Design review of a minibinder against a cystatin-like protein from Batoidea

Target, a cystatin-like protein from Batoidea: MAPWQLAFAVFSVALLSVCAETKHRVQEIEQLAQTQHGDPLLLKVDTSDNQLQYIANLALEEFSSEKGSLFRIMQYVDTKAQVLEGILYMMDVFIGKTRCPAVRAGVNGKDCKIIQTTGASEFFMCHFVLWSIPPSKKQTTLKRSCVKINI

Starting minibinder, 93 residues: MKGLNREEKEKEFKKIIDEALFELAKLVRKKDEDVEYVEVSLQGKTVIMPVELASRKLQRMFLISAEYQANGVLASDEKLDELDEIVEEILSQ

Folding the sequences together gives this model.
């Protein structure tokens, strides 16, 4: 076995071990977040907070891409954060489908009105849990659970 | 909301809608539970009502609020009157 093949195999195992540890830590933080309801360390976040809105819109962009239409946040219901080796955001949001497509080009949603027409409208209540490490701007979506509002 | 000026109407509207959406979120979180009745708390009063009725009324309140939530456009006086009626219907349960 050539030395470079052995070095590649050792490097690959090290990468797999790091990925496995990171995934376990993410799962551990997710479990802690699910059990933290009513925890004194769980702080309410003002809905005007720029980082909260940024994080919420990242999760919303993922959802919009899956649906093929741009969705907009209509209401933040319950928005909380906790320090867990970064910032763990937990929020409930009501969202609505707009007449605009889900585009990557960063189209500003201000001119994209939410569809209210019966038969064409789509509304969801979503629970988002995101773990953010501010210095790196790395965000991990731990949970995106949405339930359609039947109108 | 009759007799209120524009600013007062908007303030009262936001208060009612915030409460209604909080109650609606509670119902959505209970979707998979096998319950027939739920508590709904509005304007400092709590009533018990059938879950399907609560869902219908709260979702209608949500729909009335949709344009305001999305674009800041206050609902028409007709829809504001409907909102008041729905609140009275819930609280009379």
């Amino acid at each position: 076995m050539a030395p470079w093949q052995l070095a590649f195999a050792v490097f690959s195992v090290a990468l797999l071990s790091v990925c496995a540890e990171t995934k376990h830590r993410v799962q551990e933080i997710e479990q802690l977040a699910q059990t933290q309801h009513g925890d004194p360390l769980l702080l309410k976040v003002d809905t005007s907070d720029n980082q909260l809105q940024y994080i919420a819109n990242l999760a919303l962009e993922e959802f919009s891409s899956e649906k093929g239409s741009l969705f907009r946040i209509m209401q933040y219901v319950d928005t909380k954060a906790q320090v867990l080796e970064g910032i763990l955001y937990m929020m409930d949001v009501f969202i609505g489908k707009t007449r605009c497509p889900a585009v990557r080009a960063g189209v500003n949603g201000k001119d994209c009105k939410i569809i209210q027409t019966t038969g064409a409208s789509e509304f969801f209540m979503c629970h988002f849990v995101l773990w953010s490490i501010p210095p790196s701007k790395k965000q991990t979506t731990l949970k995106r659970s949405c339930v359609k509002i039947n109108i | 909301m009759k007799g209120l000026n524009r600013e007062e109407k908007e303030k009262e509207f936001k208060k009612i809608i915030d409460e209604a959406l909080f109650e609606l979120a509670k119902l959505v979180r209970k979707k998979d539970e096998d319950v027939e009745y739920v508590e709904v708390s509005l304007q400092g009063k709590t009533v018990i009502m059938p879950v399907e009725l609560a869902s219908r009324k709260l979702q209608r309140m949500f729909l009335i609020s949709a344009e305001y939530q999305a674009n800041g456009v206050l609902a028409s006086d007709e829809k504001l009157d409907e909102l008041d009626e729905i609140v009275e219907e819930i609280l009379s349960q």

The site lay mostly on the target's β-strands, where Met74, Val77, Phe94, Phe123, Met125 and Val147 formed a hydrophobic surface, extended by the loop residues Ile114, Ile149 and Ile151. Its polar residues included Gln75, Asp92 and Gln116.

The starting binder met this surface with two helices. From helix 1, Leu21 and Leu24 rested on target Phe94, Val28 lay against target Met125 and Val147, and Arg29 formed a salt bridge with target Asp92. Helix 2 contributed Gln59, Phe62, Leu63, Gln69 and Ala70. All structures and outcomes described here were computed, not measured.

Step 1. The F62W variant seemed, by prediction, to bind far less strongly than the running best, which was the starting design. In helix 2, Phe62 had sat among target Met74, Phe94, Phe123 and Ile151. With tryptophan there, the binder could not be placed reliably on the target. The larger ring probably did not fit the space between helix and sheet, and the mutation was dropped.

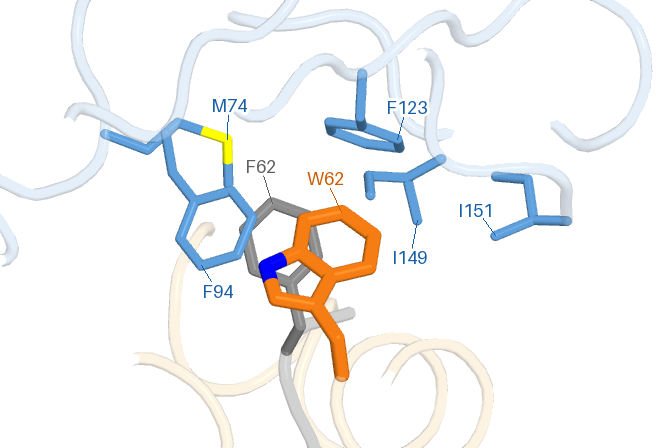
F62W, with the old side chain in gray, the new one in orange, and target Met74, Phe94, Phe123, Ile149 and Ile151 in blue. Dashes in these pictures mark polar contacts in a single prediction; the text follows the consensus of the predictions, so the two can differ.

Step 2. E67L was evaluated, and this binder was predicted to bind much more weakly than the running best. Glu67, in helix 2, had only grazed target Gln116, yet the leucine variant had no dependable binding mode. So slight a contact did not explain the loss, although the position may need a polar side chain. Glu67 stayed.

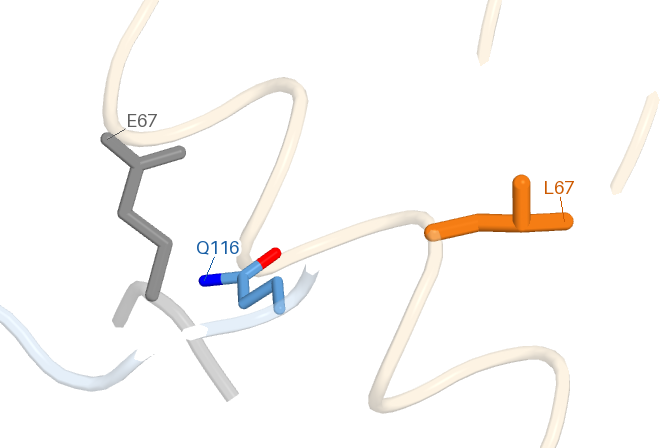
E67L laid onto the earlier design's pose, beside target Gln116.

Step 3. The F22I mutant looked like an improvement in predicted binding. Phe22, in helix 1, had leaned on target Val77, whereas Ile22 made no consistent contact in this structure. The contacts therefore did not account for the gain, though a smaller hydrophobic side chain may have let the helix settle more easily. F22I was carried forward.

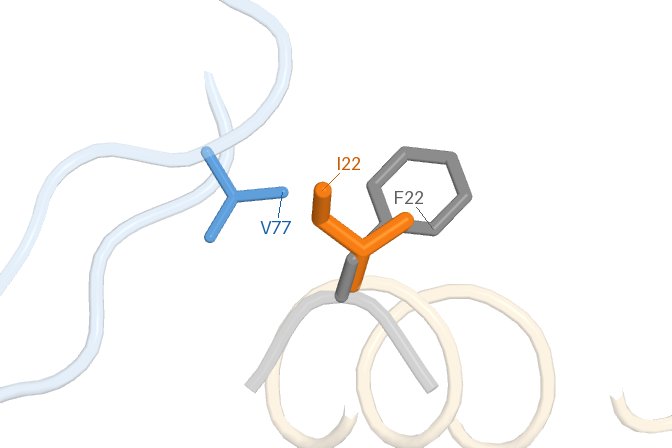
F22I, shown with target Val77.

Step 4. Modelling suggested that A66D severely hindered recognition of the target. Ala66, in helix 2, had been in light contact with target Met74, Gln116 and Phe123, and the aspartate left the binder's placement uncertain. A likely cause was the cost of stripping water from a negative charge next to methionine and phenylalanine. The running best kept its alanine.

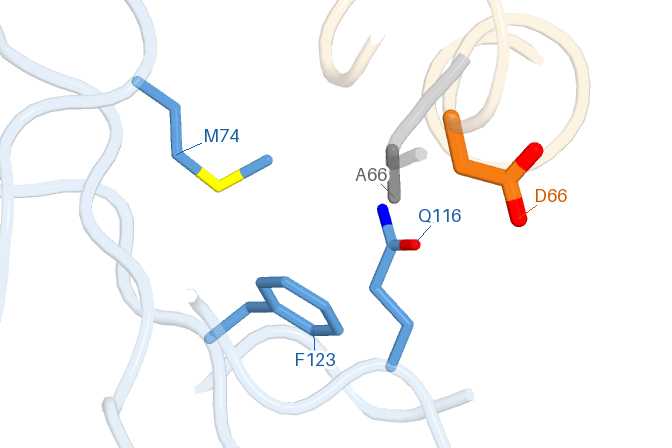
A66D, shown with target Met74, Gln116 and Phe123.

Step 5. The N71K variant was built from the running best and was computed to be by far the weaker binder. Asn71, in helix 2, had brushed target Lys113 and Gln116, and no convincing complex emerged with lysine in its place. Repulsion from target Lys113 was a plausible but unconfirmed reason. The mutation was set aside.

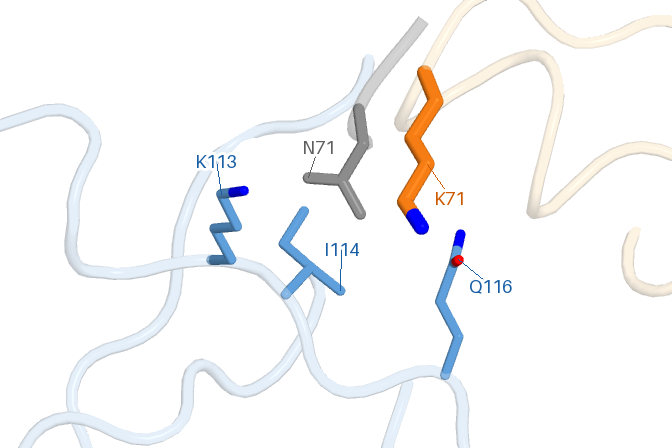
N71K, shown with target Lys113, Ile114 and Gln116.

Step 6. For the binder carrying L21Q, predicted association was strongly disfavored relative to the running best. Leu21, in helix 1, had packed against target Gln75 and Phe94, while the glutamine variant found no well-defined position on the target. A polar amide presumably made a poor substitute for leucine against the aromatic ring. Leu21 was retained.

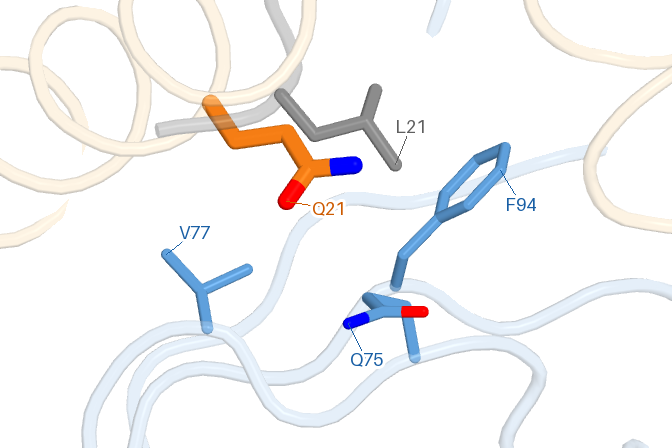
L21Q, shown with target Gln75, Val77 and Phe94.

Step 7. In the prediction, the Q69L variant appeared to bind more strongly than the running best. Gln69, in helix 2, had touched target Met74 and hydrogen-bonded to target Gln75, and Leu69 packed against both. Elsewhere, binder Asp18 lost its own hydrogen bond to Gln75, and binder Phe62 lost contact with target Ile151. Nonpolar packing here was apparently worth more than those bonds, perhaps because water can satisfy an exposed glutamine just as well. Q69L joined F22I in the running best.

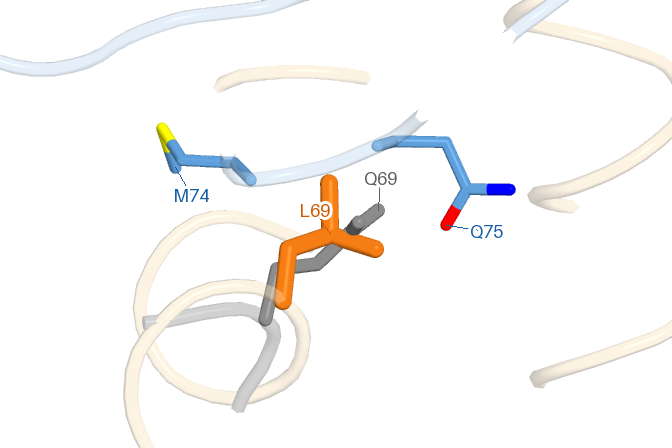
Q69L, shown with target Met74 and Gln75.

Step 8. On evaluation, F62A gave a binder expected to bind more strongly than the running best. Phe62 had been contacting target Met74, Phe94, Phe123 and Ile149, of which alanine kept only Phe94. On helix 1, Leu21 gained target Val77 and Met125, and Leu24 moved from Phe94 to Met125. Binder Lys31 lost its packing on target Val147, and a backbone hydrogen bond between binder Glu67 and target Gln116 disappeared. Taken with F62W, this suggested that bulk at position 62 kept helix 1 from its best fit on the sheet. F62A was carried forward.

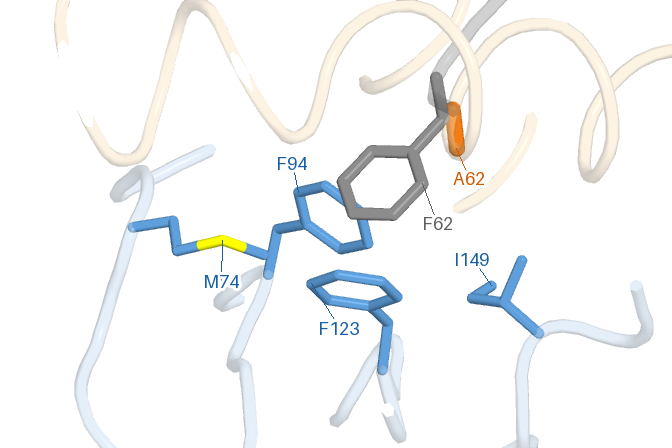
F62A, shown with target Met74, Phe94, Phe123 and Ile149.

Step 9. The A66H mutant looked like a wash for predicted binding. Ala66 by now rested on target Phe123. Histidine kept that contact and added packing and a hydrogen bond with target Gln116, to no net benefit. Since a larger residue fitted, the trouble with aspartate was more likely charge than size, although the surrounding design had changed in between. Ala66 remained.

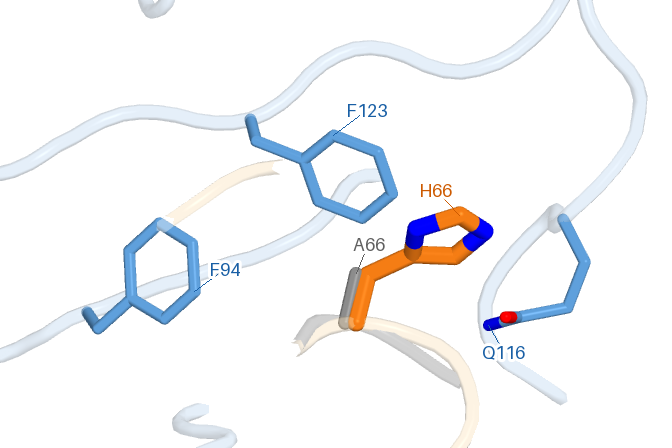
A66H, shown with target Phe94, Gln116 and Phe123.

Step 10. The model suggested that Q59H had little effect on recognition of the target. At this helix 2 position, both glutamine and histidine lay against target Ile149 and hydrogen-bonded to the backbone of target Asn150. The two polar side chains seemed to do the same job, and the running best was unchanged.

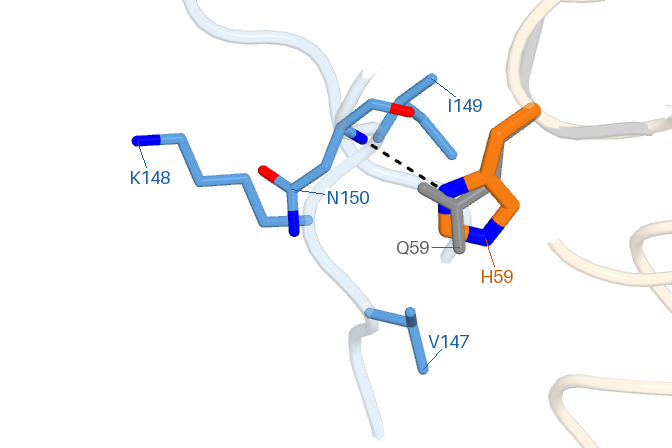
Q59H, shown with target Val147, Lys148, Ile149 and Asn150.

Step 11. Built from the running best, the E67N variant was predicted to be neither appreciably stronger nor weaker. Asn67 packed against target Gln116, which glutamate had scarcely reached, and binder Ala70 gained contact with target Met74. Alongside E67L, this implied that polarity mattered more than negative charge at position 67. The mutation was not adopted.

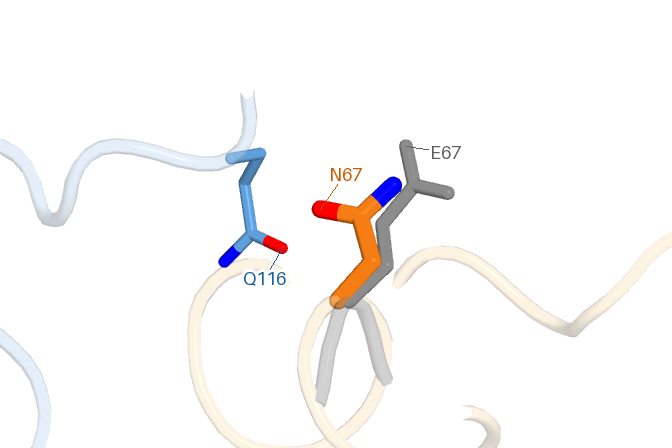
E67N, shown with target Gln116.

Step 12. For the binder carrying L69M, computed association was roughly on par with the running best. Leu69 had been contacting target Met74, Gln75 and Phe94. Methionine held the latter two, while binder Ala70 picked up Met74. Either hydrophobic side chain appeared to serve on this patch, and leucine was kept.

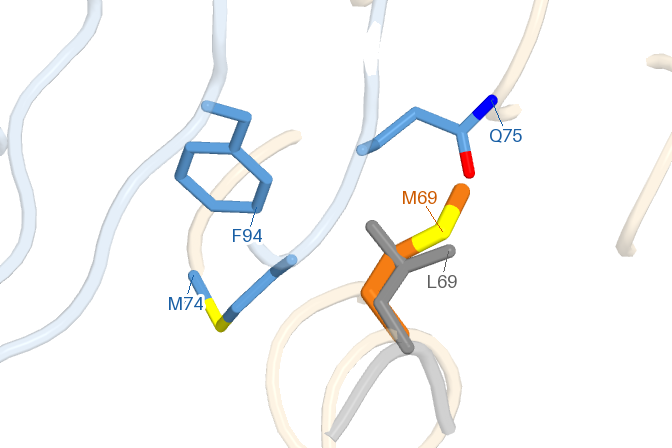
L69M, shown with target Met74, Gln75 and Phe94.

Step 13. As modelled, the L24M variant seemed to bind about as strongly as the running best. Leu24, in helix 1, had rested on target Met125, and methionine also reached Val147 and Ile149. The cost of ordering a more flexible side chain may have offset the added packing. Leu24 stayed.

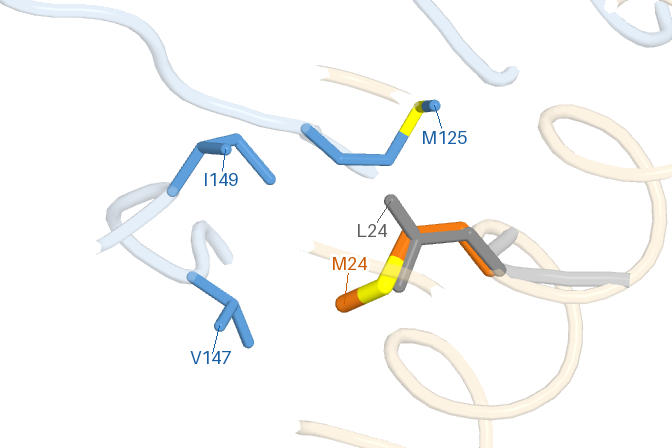
L24M, shown with target Met125, Val147 and Ile149.

Step 14. K31A was evaluated, and its predicted binding was close to that of the running best. Lys31, in the loop after helix 1, had hydrogen-bonded to the backbone of target Cys146. Alanine made no lasting contact, but binder Asp32 gained a salt bridge with target Lys143. Either the new pairing compensated or the original bond had contributed little. Lys31 was retained.

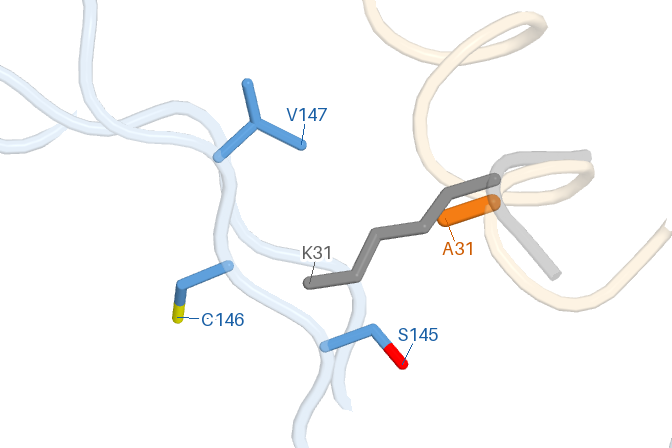
K31A, shown with target Ser145, Cys146 and Val147.

Step 15. The I22V mutant looked like an even trade in the prediction. Ile22 had by this stage come to rest on target Val77, and valine did the same. The extra carbon of isoleucine was apparently dispensable, and the running best stood.

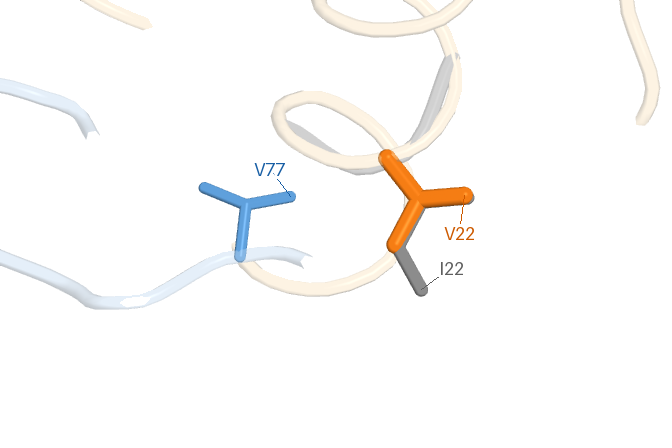
I22V, shown with target Val77.

The best design overall came from step 8 and carried F22I, F62A and Q69L. It was predicted to bind far better than the start, with a confidently modelled interface.

Final sequence: MKGLNREEKEKEFKKIIDEALIELAKLVRKKDEDVEYVEVSLQGKTVIMPVELASRKLQRMALISAEYLANGVLASDEKLDELDEIVEEILSQ

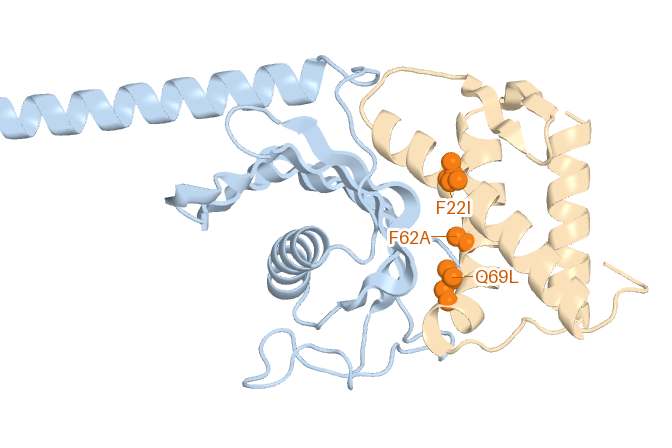
The final complex, with the target in pale blue, the binder in pale orange, and the side chains changed by F22I, F62A and Q69L as orange spheres.

For this target, the predictions favored small and medium nonpolar side chains against the hydrophobic sheet. Binder Leu21, Ala62 and Leu69 covered target Phe94, binder Leu24, Ala25 and Val28 covered target Met125, and binder Leu63 and Ala66 met target Phe123. Position 62 did best with alanine, position 22 with isoleucine or valine, and position 69 with leucine or methionine, both of which also served at 24.

Among polar contacts, binder Arg29 formed salt bridges with target Asp78 and Asp92, though it was never varied. Glutamine or histidine at binder position 59 reached the backbone of target Asn150, and glutamate or asparagine suited position 67. The predictions argued against aromatic bulk at binder positions 22 and 62, glutamine at 21 and 69, aspartate at 66, leucine at 67 and lysine at 71. Added contacts alone, as with His66 and Met24, brought no clear predicted gain.